# Reading a minibinder interface on ZnuC

A phenylalanine sits in a loop beside a proline, offering its ring to anything that packs against it. It belongs to our target, the zinc import ATP-binding protein ZnuC from Bacillota, which we approach with a 63-residue minibinder. Every structure and binding outcome here is computed, not measured.

Target sequence: MKAIEIKNANFAYDRDPVLRDLNLTLMNKEKITIIGGNGVGKTTLIKVIIGELKLKSGQIKIFEEDLNINSLKKIGYVPQSQKENLYTFPISVKELVTLQLYESMGMIKIPRKIHYDKTMELLKKMNLEKYADYPLRDLSGGLRQRVVITRALMNNPEILIFDEPTSGVDENSKRQFAKTIEDLNTNFDVSIILITHELDWVKNNLQMDRFYELKKGGLELVTV

Starting binder: MKKEITLLGLFPYLEEKAEEKFREFYGDNDDPDDLEIFVTRRVMNLIFVDDALDELIEEVAAQ

A model of the two together, with the target as the first chain:
Amino acid sequence: MKAIEIKNANFAYDRDPVLRDLNLTLMNKEKITIIGGNGVGKTTLIKVIIGELKLKSGQIKIFEEDLNINSLKKIGYVPQSQKENLYTFPISVKELVTLQLYESMGMIKIPRKIHYDKTMELLKKMNLEKYADYPLRDLSGGLRQRVVITRALMNNPEILIFDEPTSGVDENSKRQFAKTIEDLNTNFDVSIILITHELDWVKNNLQMDRFYELKKGGLELVTV
Amino acid sequence: MKKEITLLGLFPYLEEKAEEKFREFYGDNDDPDDLEIFVTRRVMNLIFVDDALDELIEEVAAQ
């Protein structure tokens, strides 16, 4: 069963094409890598998959359904951990993780005790309970990554997208990330897209099913 | 000394900013489902959406 299928996807900002006849298949429980540098359409592809940008033409299906609120709930996004604005934003771990439950808060978007209780339950499972009231900016880079992964897991996603998760990360934290990826895929049945420029590290430390390169708005399968 | 932001105070601000961006990107689009998807994802993806977070940081810094 296909977790994600993108067929002939095109997207442009006004008249500036960014995605050009892009095709991607992610099979359920598969792990794939997309290799791409800055400025090649990485951000646009991510935004299309998570529903922030609408394609000009082509199709996206998530578990054989068109993009809608329900199919998009199956996707968790873990952004690059080194974005400077994240470090200055005055939000606690508990509040950040609870934000992921926004849609489930009803017509009036007010976080309630049940939302914070669910957050604390997941933080306990991830051994992060003691950091719940810490500002995110006070955590180490490795610890922030664990918090952001925890937030992405709140709605029990079936797909996780990681954006440059090893960029600027020390070697011990990279090894812990590799263990986390294998656990998510193997024990939680999560399908994974890993977006990175660090091809050699991925080849040597993770067992990926397929590799794509993002070039000129399209994806090409890469033999490794 | 800056106060910690809570979600109760944050959501109305994020929703307003997400709607402004939707109109900026898709001003001719009156489909209520497209609006709902866009706003929901931008609010839930606060960390992923650099411009929404940058705008909030700028407004907090201006106080």

That phenylalanine is the target's Phe89. Replacements always belong to the binder, and each trial is compared with the running best, initially the starting binder.

## Trial 1

Q: Does Lys3Gln/Phe48Val/Asp50Thr make this a weaker binder?

A: Not weaker, just about equivalent in the prediction, so it is not kept. In helix 3, the smaller Val48 gives up packing on the target's Pro79 and Arg151, while Thr50 makes a backbone hydrogen bond to Asn85. Loop position 3 hardly engaged before or after. The binder's Leu46 now packs on the target's Leu96 and Arg151, perhaps compensating.

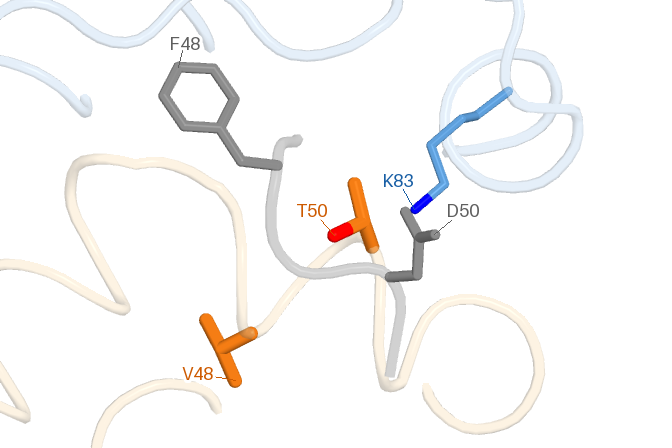
Phe48Val/Asp50Thr near the target's Lys83, with the old binder overlaid on the new pose, old side chains gray, new ones orange and target residues blue. Here and below, any dashes link polar atoms that lie close in one sampled model; the description keeps to bonds found in a majority of the models.

## Trial 2

Q: How does binding shift, if at all, with Leu7Phe/Ile47Glu?

A: It is predicted to shift upward, and this becomes the running best. In helix 1, Phe7 keeps leucine's packing on the target's Glu95, Leu99 and Pro111 and reaches Tyr116, though it drops Thr98 and a backbone hydrogen bond to Glu95. In helix 3, position 47 moves from the target's Leu96 to Pro79, with its new charge near the like-charged Asp163. The larger ring plausibly suits its mostly nonpolar surroundings, but the pose shifts and neither replacement is tested alone.

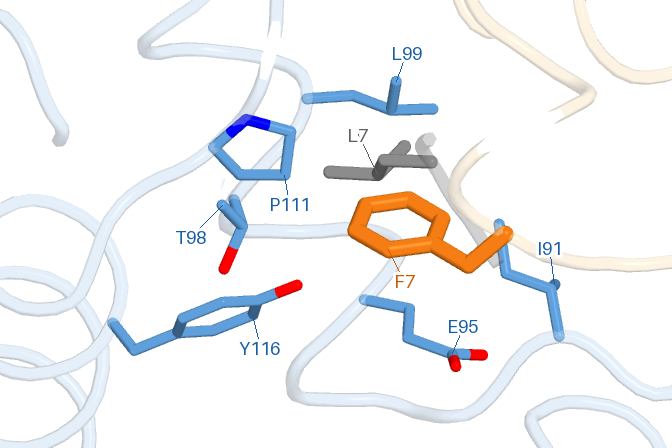
Leu7Phe among the target's Glu95, Leu99, Pro111 and Tyr116.

## Trial 3

Q: What does Leu10Ala/Leu53Gln/Asp54Ala do to recognition of the target?

A: Predicted recognition suffers, and the running best stands. Leu10 in helix 1 and Leu53 in helix 3 both packed on the target's Phe89. Ala10 only grazes it, Gln53 merely brushes Thr88, and position 54 had little contact to lose. Stripping nonpolar cover from the ring is the likely cost.

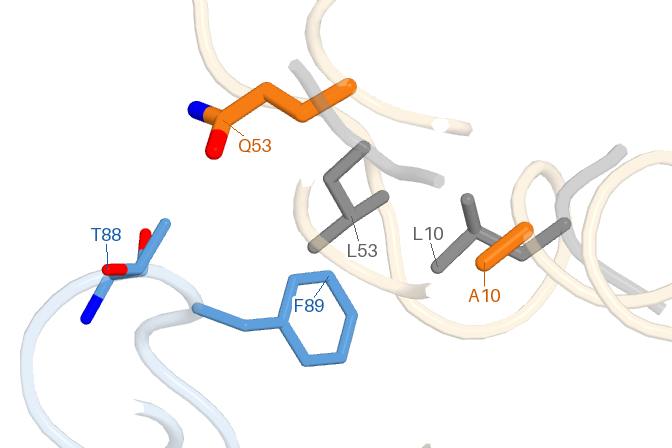
Leu53Gln/Leu10Ala by the target's Thr88 and Phe89, with the old binder overlaid on the new pose.

## Trial 4

Q: Is Phe7His/Val43Lys/Leu53Trp a gain or a loss for binding?

A: Seemingly a large loss in the prediction, so we discard it. The complex cannot be modelled reliably, leaving only the old contacts to reason from. Histidine brings polarity to the target's Leu99 and Pro111, lysine puts a charge where helix 2 packed on Tyr102, and tryptophan may crowd Phe89.

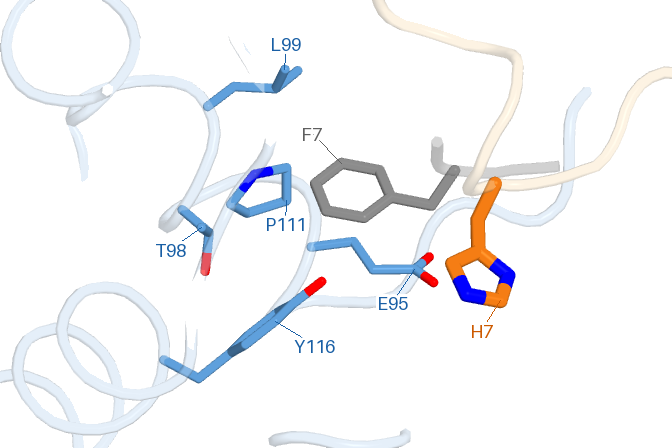
Phe7His overlaid on the earlier pose, near the target's Leu99, Pro111 and Tyr116.

## Trial 5

Q: Does Phe11Met/Asp50Glu strengthen binding?

A: No, predicted binding stays about the same, and neither is kept. Met11, in helix 1, preserves phenylalanine's packing on the target's Leu99, Tyr102, Met105 and Pro111, but not Lys109. Glu50 keeps the target's Tyr87 and loses Leu86. New salt bridges from the binder's Asp51 and Asp54 to the target's Lys83 may offset these losses.

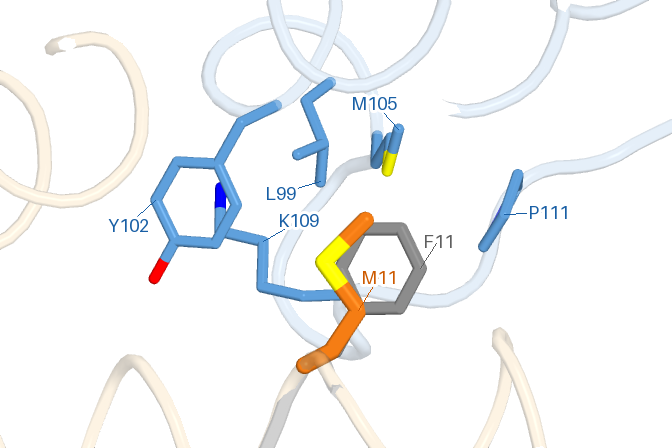
Phe11Met among the target's Leu99, Tyr102, Met105, Lys109 and Pro111.

## Trial 6

Q: Does Phe25Arg/Thr40Asp/Arg41Ala disrupt association with the target?

A: No, predicted association is promoted, and this becomes the running best. In helix 1, Arg25 only skims the target's Leu53, where phenylalanine packed. In helix 2, Asp40 loses threonine's contact with the target's Tyr102 and sits near the like-charged Glu103. Ala41 gives up packing on the target's Leu72 and a hydrogen bond to the Ile50 backbone.

These local changes do not explain the gain. The pose shifts, however, bringing the binder's Phe7, Leu10 and Val39 onto the target's Ile91, Leu99 and Tyr102 respectively, which may matter more.

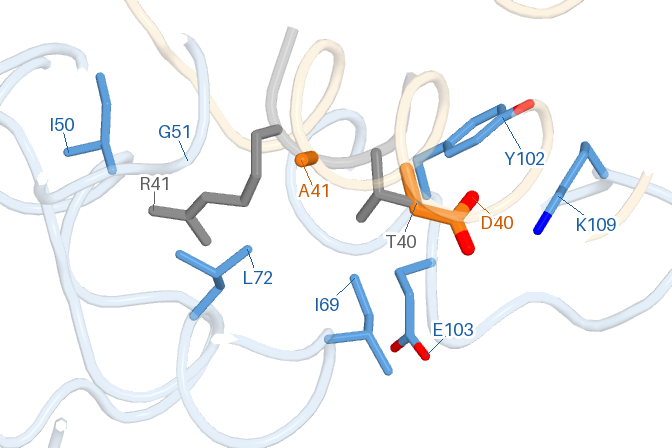
Thr40Asp/Arg41Ala near the target's Ile50, Ile69, Leu72, Tyr102 and Glu103.

## Trial 7

Q: Is the binder weaker with Phe11Met/Val43Ile?

A: Yes, it is predicted to be weaker, so both are dropped. Ile43 packs on the target's Tyr102 as valine did, but Met11 loses Pro111. The binder's Phe7 and Leu8 also lose the target's Tyr116 and Pro111 respectively, suggesting a looser helix 1. Met11 was tolerated in trial 5, so the background or Ile43 may matter.

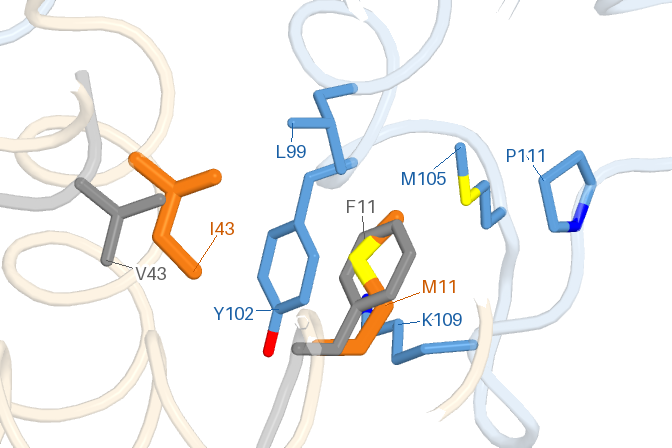
Phe11Met/Val43Ile by the target's Tyr102, Met105 and Pro111.

## Trial 8

Q: Which way, if any, does Phe7Arg/Leu53Trp move binding?

A: Sharply downward in the prediction, and the running best stands. Arg7 forms a salt bridge with the target's Glu95, hydrogen-bonds to the Pro90 backbone and packs on Phe89, but abandons Leu99, Pro111 and Tyr116. Trp53 keeps the target's Phe89 and loses Leu86. The pose shifts, and the binder's Ile5 lets go of Phe89 and Pro90. New polar bonds apparently cannot repay so much lost packing.

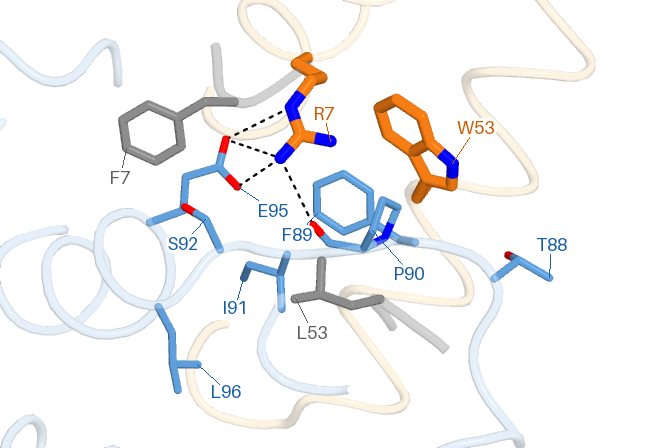
Phe7Arg/Leu53Trp near the target's Phe89, Pro90 and Glu95.

## Trial 9

Q: How does Asn45Thr/Leu53Tyr affect recognition?

A: Predicted recognition suffers badly, with no dependable pose, and neither is kept. Asn45, in a binder loop, hydrogen-bonded to the target's Glu52, which the shorter threonine may not reach. Leu53 lay against the target's Leu86 and Phe89, where tyrosine may be too bulky.

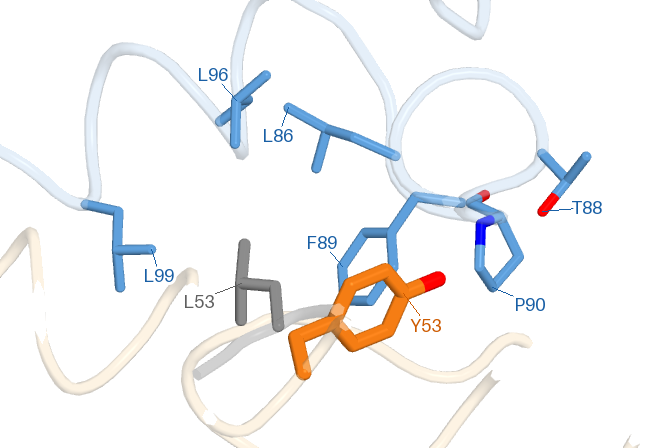
Leu53Tyr overlaid on the earlier pose, by the target's Leu86 and Phe89.

## Trial 10

Q: Would you call Asp51Ser/Leu53Gln/Ile57Lys a gain or a loss?

A: Seemingly a heavy loss in predicted binding, so it is set aside. No trustworthy pose emerges. Serine removes the charge that paired with the target's Lys83, while glutamine and lysine replace helix 3 side chains that packed on Phe89. As in trial 3, polarity beside that ring is a suspect.

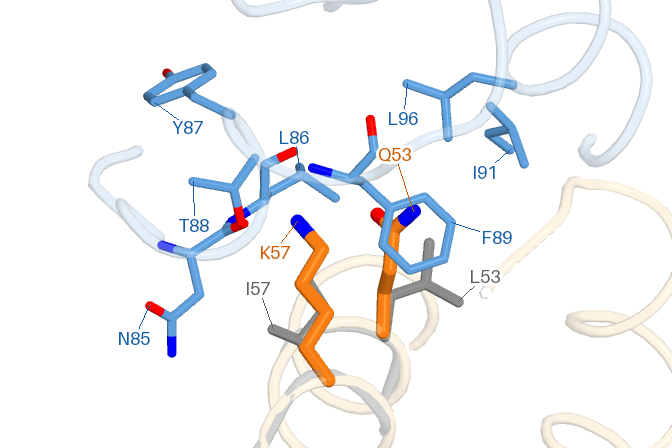
Leu53Gln/Ile57Lys overlaid on the earlier pose, near the target's Asn85, Leu86 and Phe89.

## Trial 11

Q: Do we get stronger binding from Phe7Tyr/Asn45Ile/Ile57His?

A: No, predicted binding gets far weaker, the pose is uncertain, and nothing carries forward. Tyr7 adds just a hydroxyl to the ring that lay against the target's Leu99 and Pro111. Yet Ile45 cannot offer a side-chain hydrogen bond to Glu52, and His57 is a more polar partner for Phe89, so we cannot single out the hydroxyl.

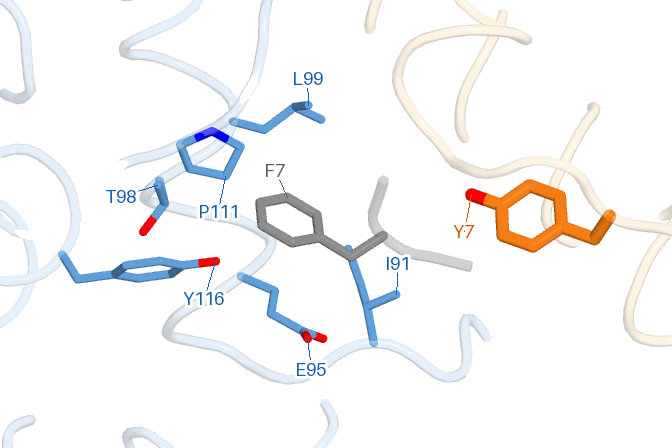
Phe7Tyr overlaid on the earlier pose, among the target's Ile91, Leu99, Pro111 and Tyr116.

## Trial 12

Q: Is association disrupted by Leu14Ile/Asp50Val/Ile57Asn?

A: Yes, severely in the prediction, and the running best stands. Ile14, in helix 1, still packs on the target's Leu99, but Val50 forfeits aspartate's salt bridge to Arg151. Asn57 keeps the target's Phe89 and trades packing on Asn85 for a hydrogen bond to the Thr88 backbone. The pose shifts, costing the binder's Ile5, Phe7 and Leu10 some packing, which may account for the decline.

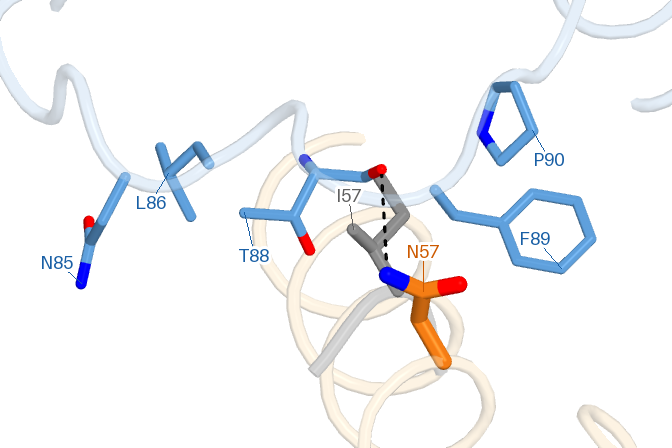
Ile57Asn beside the target's Asn85, Thr88 and Phe89.

## Trial 13

Q: Does Ile5Leu/Ile37Phe/Arg42Gln weaken the binder?

A: Not weaker; predicted to be far stronger, in fact, and it becomes the running best. In helix 2, Ile37 had no lasting contact, whereas Phe37 packs on the target's Gly51, Asn68, Ile69 and Leu72. Gln42 exchanges a salt bridge with the target's Glu52 for a hydrogen bond, and the binder's Lys21 now pairs with that glutamate. Loop residue Leu5 keeps isoleucine's packing on the target's Phe89 and Pro90. A ring covering unused surface is the likeliest explanation, though it is not isolated.

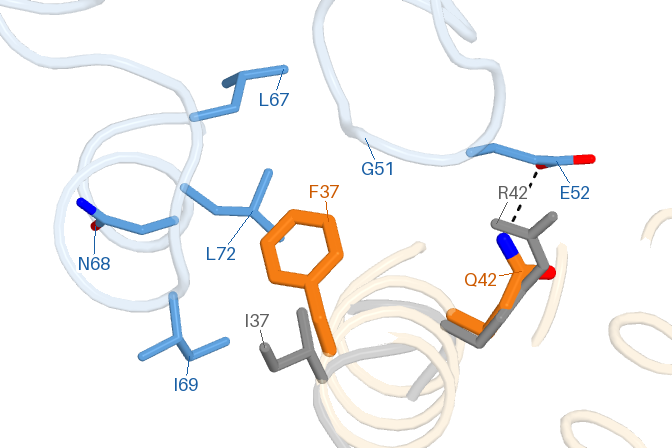
Ile37Phe/Arg42Gln near the target's Gly51, Glu52, Asn68, Ile69 and Leu72.

## Trial 14

Q: Where does binding go with Phe7Asn/Glu47Ile/Val49Glu?

A: Steeply downward in the prediction, without a credible pose, so we discard it. Small, polar Asn7 probably cannot replace the ring's packing on the target's Leu99, Pro111 and Tyr116. In helix 3, Glu49 adds a charge where valine brushed the target's Leu99, and Ile47 restores the starting residue where glutamate packed on Pro79.

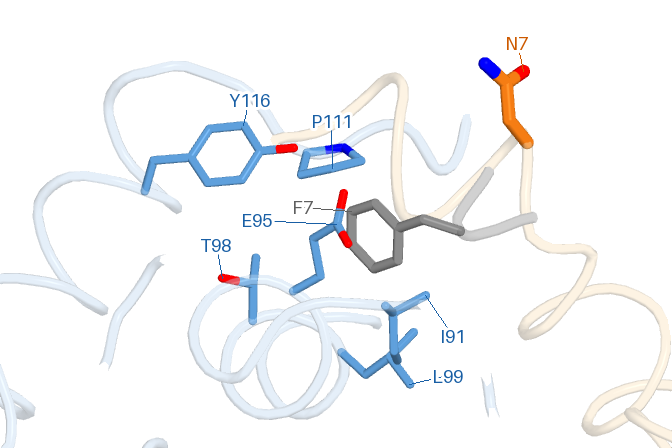
Phe7Asn overlaid on the earlier pose, near the target's Leu99, Pro111 and Tyr116.

## Trial 15

Q: What happens to recognition with Phe11Ala/Asp40Trp/Asp51Tyr?

A: It is predicted to suffer greatly, with no reliable placement, and nothing is kept. Ala11 removes the ring that spanned the target's Leu99, Tyr102 and Met105. Trp40 removes a like charge near the target's Glu103 but adds considerable bulk, and Tyr51 cannot form the salt bridge with Lys83. Any of these could contribute.

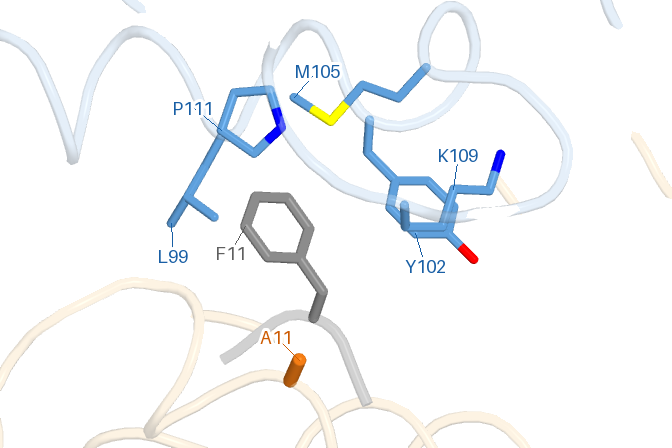
Phe11Ala overlaid on the earlier pose, among the target's Leu99, Tyr102, Met105 and Pro111.

## Trial 16

Q: Gain or loss for Phe11Asp/Gln42Met/Leu53Tyr?

A: Seemingly a large predicted loss, again with an unresolved pose, so the running best stands. Asp11 puts a charge where phenylalanine met largely nonpolar target surface. Met42 is a poor substitute for glutamine's hydrogen bond to the target's Glu52, and Tyr53 may again crowd Leu86 and Phe89.

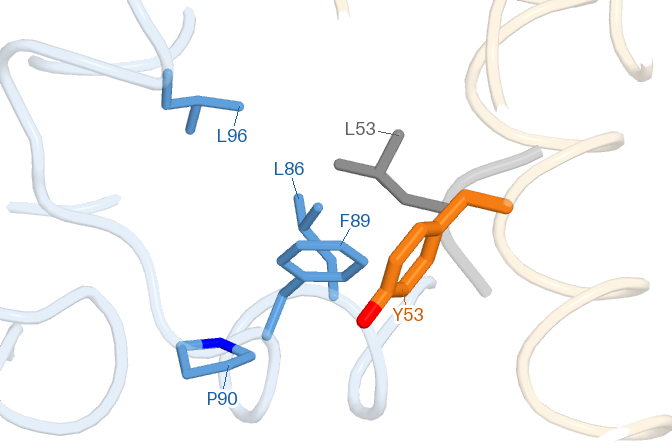
Leu53Tyr overlaid on the earlier pose, beside the target's Leu86, Phe89 and Pro90.

## What the target wants

The overall best comes from trial 13 and is predicted to bind far better than the start. It carries Ile5Leu/Leu7Phe/Phe25Arg/Ile37Phe/Thr40Asp/Arg41Ala/Arg42Gln/Ile47Glu.

Final binder: MKKELTFLGLFPYLEEKAEEKFRERYGDNDDPDDLEFFVDAQVMNLEFVDDALDELIEEVAAQ

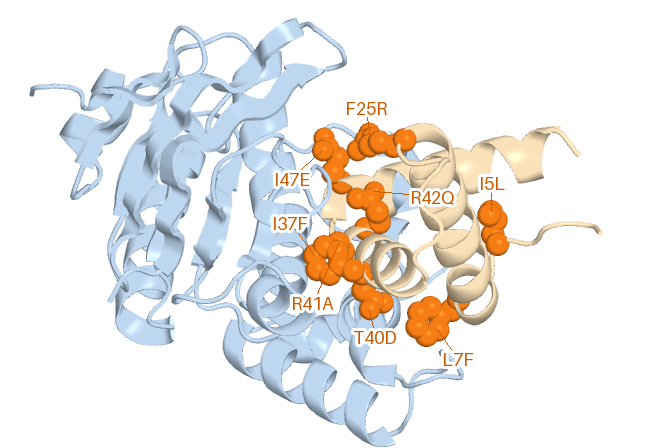
The whole final complex, with the target pale blue, the binder pale orange and side chains that differ from the start as orange spheres.

The predictions favor nonpolar packing in three areas, although replacements always came in groups, so individual roles are inferred. Binder positions 5, 10, 53, 56 and 57 surround the target's Phe89 with leucine or isoleucine. Phenylalanines at binder positions 7 and 11 cover the surface around the target's Leu99 and Pro111, with methionine at 11 a less dependable option. Another phenylalanine at 37 reaches the target's Ile69 and Leu72.

Around these, the favored design sets the binder's Val39 and Val43 on the target's Tyr102. Its Lys21, Arg25 and Gln42 attend the target's Glu52, while its Asp50 and Asp51 pair with the target's Arg151 and Lys83.

The predictions advise against polar or charged side chains at binder positions 7, 53 and 57, large aromatics at 53, and alanine or aspartate at 11. Above all, they favor keeping nonpolar packing over trading it for a new salt bridge or hydrogen bond.